User: What surface does the binder cover on this target, a transferase? The binder is an 80-residue minibinder.

Target sequence: MMRVFYNHILISIGNSLPRYWVFNRVRPRLYRMAGINIGARASITGPLSLRADTTNKIFIGNDTYFNSETRFECNGDDIVIGNQVLIGPRVSFESASHNIVFEEGKGRGVFTKKIVVQDKVWIGAGVIILPGVTIEEGAVVAAGAVVTKDVKKFTVVGGVPARFIKHINKTIE

Starting binder: MSLTVRIRILKDPNEPTGQTHPGDNEREFHLPPSVDKGEFIEFMEKLKKELEEDPDIDVSMTVEKDEDGDLVITLTIKAK

In silico complex, binder last:
């Protein structure tokens, strides 16, 4: 059975819908039908870039928003995005990569590592997240950053590679 | 006999973006030999039913033969 072909059609339709409010409910439904795990009230501007055979590795929580041109570079490990996350345009989640060391006769190979974005994170435009990174609750990643290591909860990081900028003050309850 | 799927997305009449409209958008897919035509038609019917549940869009589907006798399924999506 060619489930991948059906996923491809569904993703293509979702990606082709105009970026206009009337299609905001329809687009996530199409991506969900294609096998992406999408929670309630998610908003996905599209288009999405991903392989149609990896849709089941993508998890998106409730009330999470994606701006345009999100890329999931996924092969074997999950990309998990929590609830109430804001993701800016052109963000790339790269859970698959190659080894730095070249081995004669074997090349660079391929490895994968899970990416986790916890609840209430804000990821700025053009951010690239590398394999194995966890971005903890409430963190903010400044636009254009390349995130190579975990980001601690309620901090702001930025730059290439991303580095700590400041703590985020929480309202005292 | 081959089967072509046409996805047609018609202009949103009220686009607020400074462009007057994105225009019609149409994609075509040719059914691979490995995909069963009957199962695919059922998939397209399920897709239409899912999309019809949204109160803000109109969805229609037609099945026709072209001049060469090949089947063409057209799914049309537009804003109400």

Model: It covers a mostly helical stretch near the target's N-terminus, where aliphatic and aromatic side chains lie among serines and arginines. The binder meets it with a helix, several strands and their loops. All structures and binding effects described here are computed, and none is measured.

User: What does the first round, S34N+L51R, do to the starting binder?

Model: Predicted affinity is lower, so the start remains the best design so far. Binder loop position 34 only grazes target M2 with either residue. On the binder's helix, L51 rests against target L30, whereas arginine brings a positive charge near target R29. Repulsion is a plausible cause, though the swaps come together.

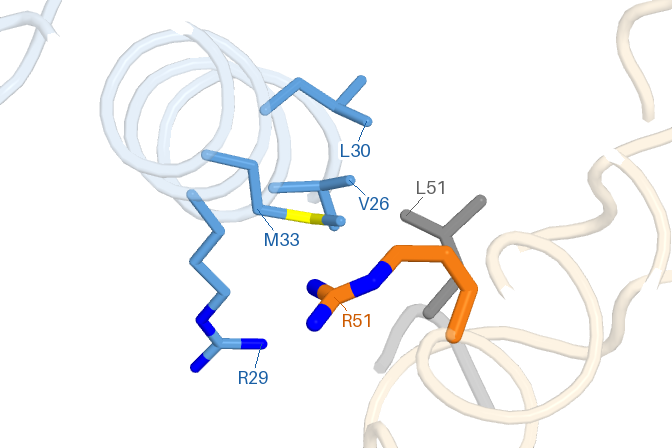
L51R, with the old side chain in gray, the new one in orange, and target V26, R29, L30 and M33 in blue. Here and below, any dashes link polar atoms that lie close in one sampled model; some don't hold up in repeat predictions, and the text doesn't count them.

User: What about N14Y+L51Y?

Model: It comes out far behind the start in the prediction and is dropped. Beforehand, binder loop residue N14 has no stable partner and L51 touches target L30. Afterward, the binder cannot be placed reliably, so no contacts explain the loss or single out either swap.

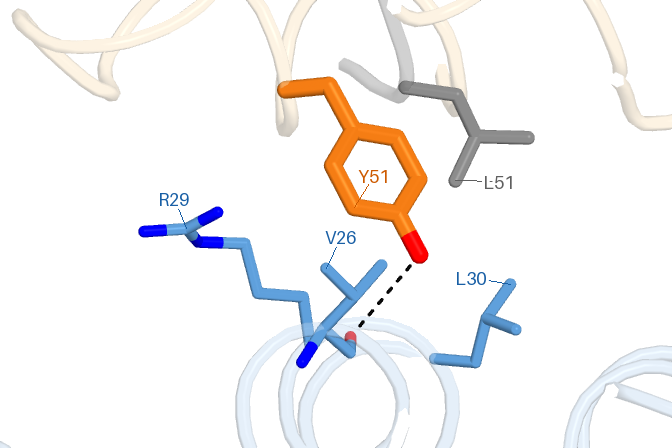
L51Y with target V26, R29 and L30.

User: And D54W+P55W?

Model: This pair is predicted to destabilize the complex and is not kept. Binder loop residue D54 forms a salt bridge with target R25 and touches V26. Tryptophan lies against both but cannot pair with the charge, and binder D56 loses its own bridge to that arginine. Position 55 gives up a faint contact with it too. The lost charge pairing probably matters.

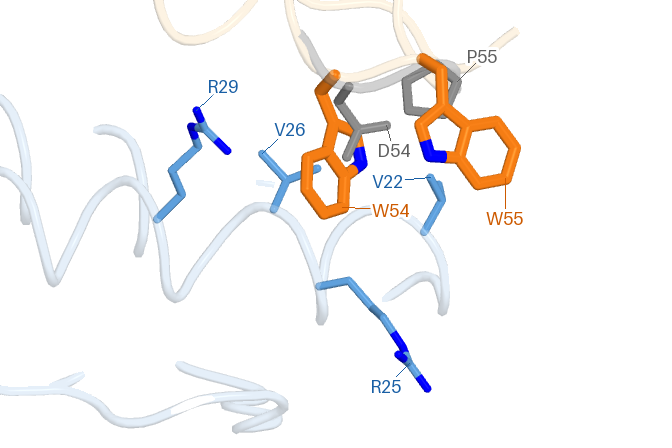
D54W+P55W beside target V22, R25, V26 and R29.

User: How does F40M+L47V fare?

Model: Predicted affinity is higher, making this the best design so far. Both swaps are on the binder's helix. Flexible M40 covers target F5, Y6 and I9, as the phenylalanine does. L47 presses against target L10 and M33, while the shorter valine only skims that patch. Elsewhere, binder F43 gains target I9 and binder L51 gains target V26, although binder R27 loses its hydrogen bond to target S16. Smaller side chains may let the helix settle differently, but neither swap can be credited alone.

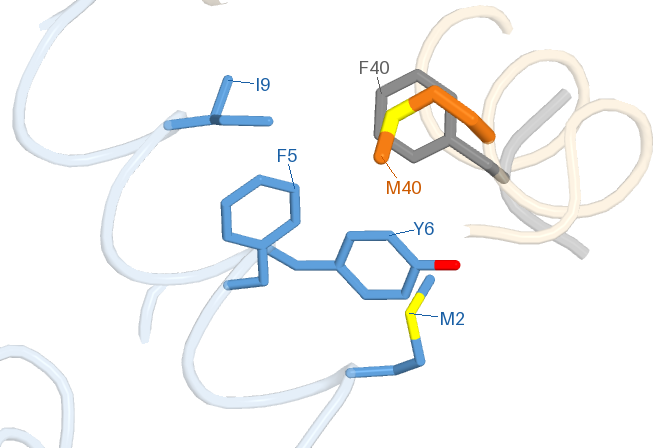
F40M among target M2, F5, Y6 and I9.

User: On that design, what does I9N+L51Y do?

Model: The prediction is about level, so neither swap stays. Binder I9, on the first strand, touches target S16, L17 and P18, all of which asparagine lets go. Y51 keeps leucine's contacts with target V26 and L30 and hydrogen bonds to the V26 backbone. Gains and losses may cancel. Tyrosine can evidently fit at 51 in this setting, which cautions against blaming it alone for the N14Y+L51Y result.

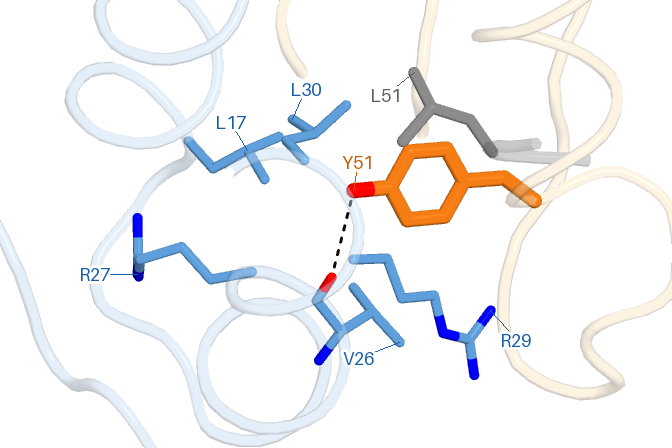
L51Y with target L17, V26, R27, R29 and L30.

User: What happens with F43L+E50L?

Model: Predicted affinity hardly moves, and the best design so far stands. On the binder's helix, L43 retains target Y6 and L10 but loses I9. E50 hydrogen bonds with target R29 through a backbone group and touches M33; leucine trades that bond for nonpolar contact across R29, L30 and M33. The added packing may offset what is lost.

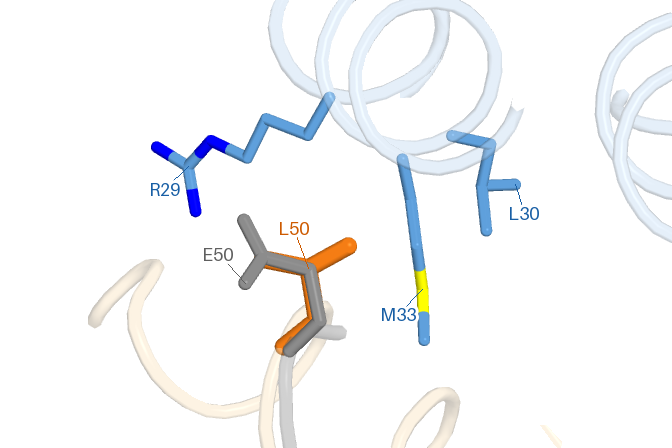
E50L next to target R29, L30 and M33.

User: And a round with I9L+L51A?

Model: It is predicted to destabilize the complex greatly and is discarded. Binder L9 reaches the same target residues as isoleucine: S16, L17 and P18. Binder L51 covers target V26 and L30, but alanine only brushes V26. That missing hydrophobic bulk is the likelier cause, although it is not tested alone.

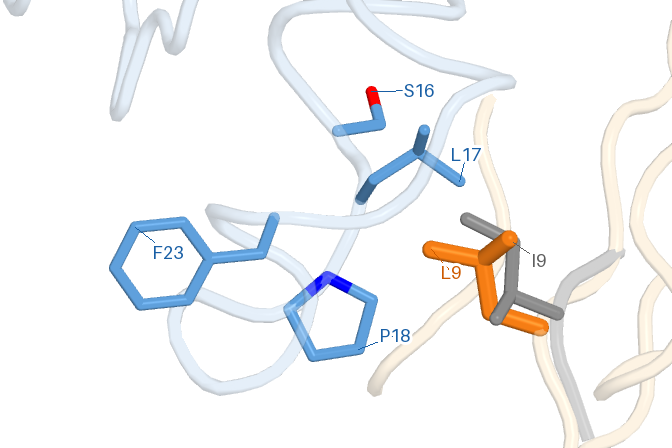
I9L with target S16, L17, P18 and F23.

User: What does E53K do by itself?

Model: It roughly ties in the prediction and is not adopted. This binder helix position has only glancing contact with target R29 before and after, which may be why reversing its charge is tolerated here.

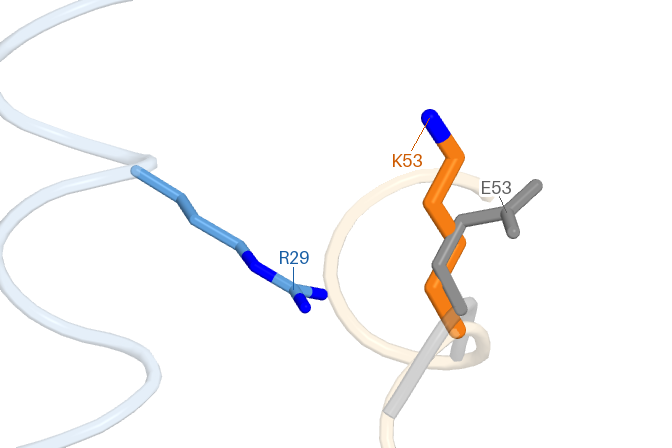
E53K near target R29.

User: How about V47R?

Model: Predicted affinity is far lower, so valine stays. Binder V47 lightly touches a nonpolar patch made of target L10, I13, L30 and M33. With arginine, no dependable arrangement of the complex emerges. Presumably a long, charged side chain is hard to accommodate there, but there are no new contacts to confirm it.

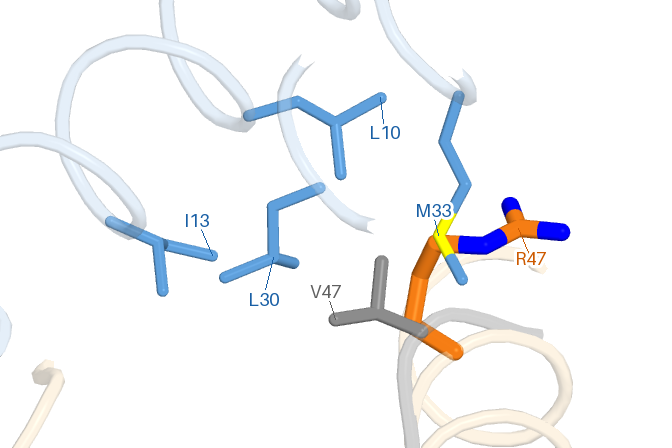
V47R with target L10, I13, L30 and M33.

User: What comes of V35Y+F43Y?

Model: The pair comes out behind in the prediction and is set aside. Binder loop position 35 touches target M2 and F5 either way. Binder F43 spans target Y6, I9 and L10, whereas tyrosine keeps only Y6. Its hydroxyl may suit that greasy surface poorly, though the extra bulk at 35 could also contribute.

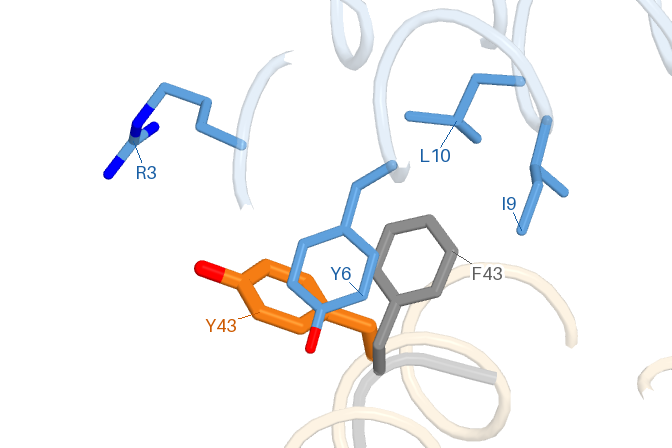
F43Y beside target R3, Y6, I9 and L10.

User: And L31F+V35I?

Model: These swaps are predicted to stabilize the complex, and both join the best design so far. On the binder's third strand, L31 touches target F5, while phenylalanine extends to target I9 as well. I35 keeps valine's partners, target M2 and F5, and binder R27 regains its hydrogen bond to target S16. Fuller hydrophobic coverage around F5 may explain the gain, with each swap's share unknown.

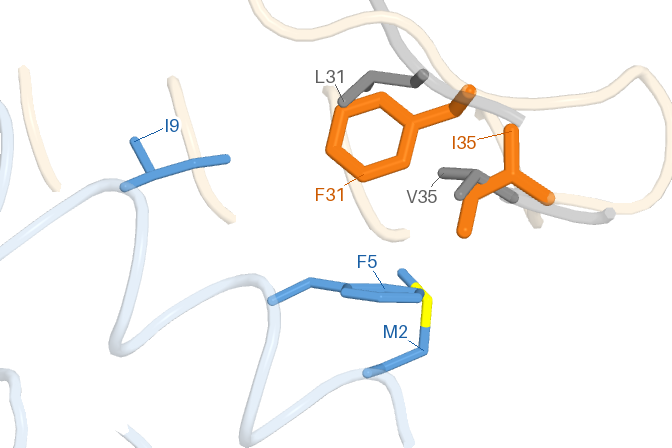
L31F+V35I with target M2, F5 and I9.

User: What does R27L do from there?

Model: It comes out ahead in the prediction and is carried forward. Binder R27, also on the third strand, hydrogen bonds to target S16. Leucine gives that up and settles against target S12 and I13. This swap is made alone, so the gain belongs to it, and suggests that compact nonpolar packing serves this spot better than a flexible, charged hydrogen bond donor.

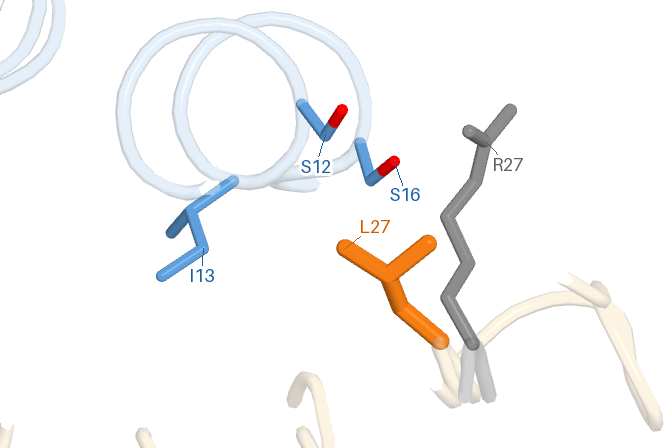
R27L alongside target S12, I13 and S16.

User: How does Q19E+H21R compare?

Model: Predicted affinity is about the same, so the pair is left out. On the binder's second strand, glutamate hydrogen bonds to target H8 and S12 just as glutamine does. Binder loop residue H21 scarcely reaches target S16, and arginine hydrogen bonds to it. That bond brings no evident benefit, perhaps because water competes for it.

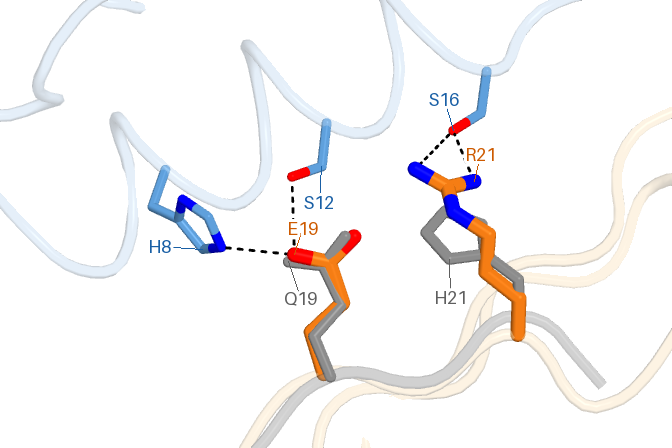
Q19E+H21R with target H8, S12 and S16.

User: What about M1V+E50S?

Model: The prediction shows little change, and neither is retained. Binder M1 lies on target P18 and Y20, while valine lies on P18 and F23. Binder S50 keeps the backbone hydrogen bond with target R29 and the contact with M33, but the salt bridges from binder positions 50 and 53 to R29 disappear. Those bridges seem dispensable, unless valine compensates.

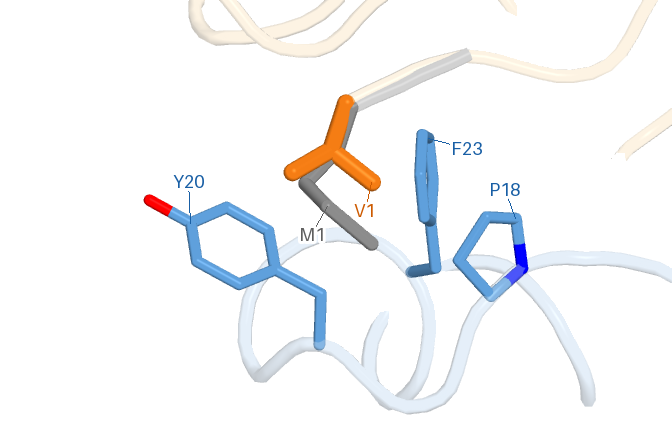
M1V near target P18, Y20 and F23.

User: And D36H?

Model: It draws level in the prediction, leaving the best design so far unchanged. Binder loop residue D36 only brushes target M2, and histidine finds no lasting partner. Binder E39 also loses its contact with target M2 and its hydrogen bond to Y6, suggesting that these interactions contribute little.

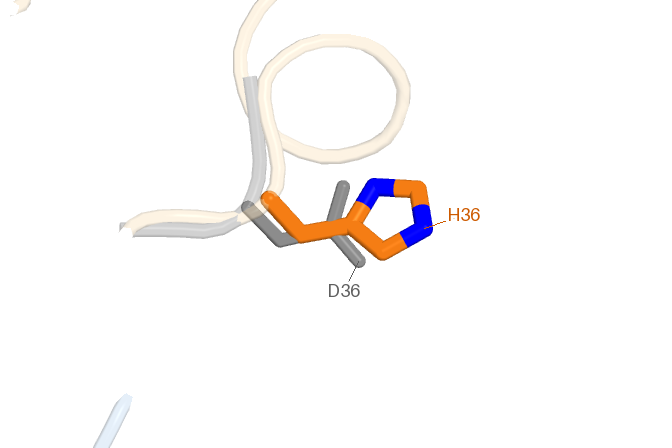
D36H, with no target residue near enough to draw.

User: What is the effect of K46R+K78L?

Model: Predicted affinity is essentially unchanged, so both lysines stay. Binder helix position 46 skims target M33, and position 78, on the fifth strand, skims target F23, before and after. Both probably sit too far toward the rim for these swaps to matter.

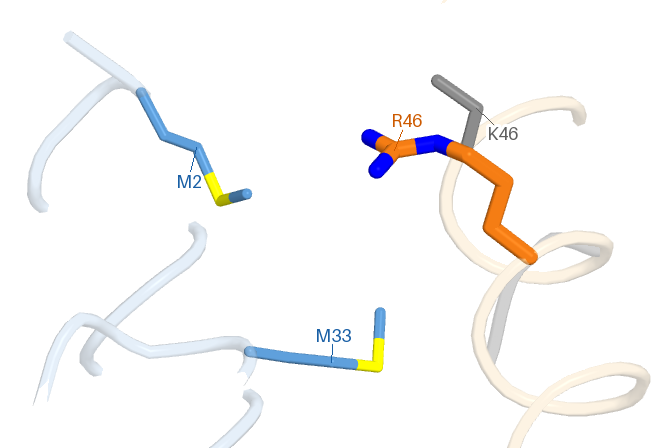
K46R with target M2 and M33.

User: How does E53S turn out?

Model: It is predicted to leave the complex about as stable, and is not taken up. The salt bridge from binder E53 to target R29 becomes a hydrogen bond from serine. Together with E53K, this suggests that position 53 does not need a negative charge.

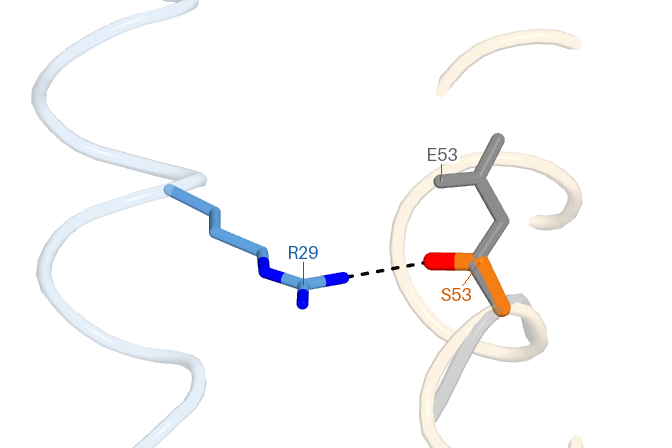
E53S beside target R29.

User: And I7P?

Model: It comes out far behind in the prediction and is rejected. Binder I7, on the first strand, rests against target I9, while proline holds no consistent contact. Nearby, binder L3 loses target I13 and S16, and binder M1 loses target Y20. Proline lacks a backbone NH and restricts the chain's shape, so it may distort the strand and displace these neighbors.

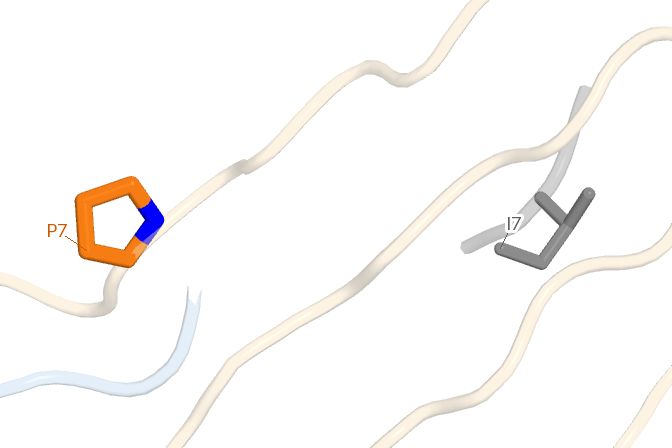
I7P, with the old binder laid onto the new pose and no target residue near enough to draw.

User: Which design ranks highest overall?

Model: The one carrying R27L+L31F+V35I+F40M+L47V. It comes out far ahead of the start in the prediction, and its interface is modelled with confidence.

Final binder: MSLTVRIRILKDPNEPTGQTHPGDNELEFHFPPSIDKGEMIEFMEKVKKELEEDPDIDVSMTVEKDEDGDLVITLTIKAK

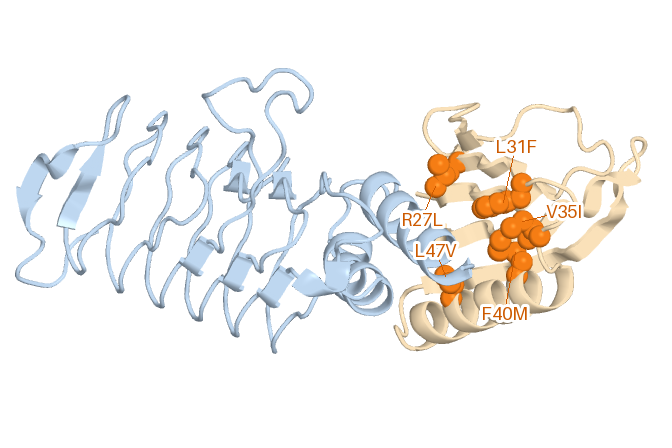
The whole final complex, with the target in pale blue, the binder in pale orange, and side chains that differ from the start as orange spheres.

User: What does this target want from a binder?

Model: The predictions favor a broad hydrophobic face with side chains sized to fit. Binder F29, F31, I35, M40 and F43 cover the target helix around F5, Y6 and I9. Leucine is preferred to arginine at binder position 27, opposite target S12 and I13. A modest nonpolar residue suits binder position 47, while 51 appears to need more bulk, such as leucine, to reach target V26 and L30. Several of these preferences rest on paired swaps.

Among polar contacts, the predictions favor keeping acidic binder D54 and D56 beside target R25, whereas binder positions 50 and 53, near target R29, tolerate varied side chains. They weigh strongly against arginine at binder position 47 and proline at 7. With less certainty, they also disfavor arginine or alanine at 51, tyrosine at 43, and tryptophans at 54 and 55.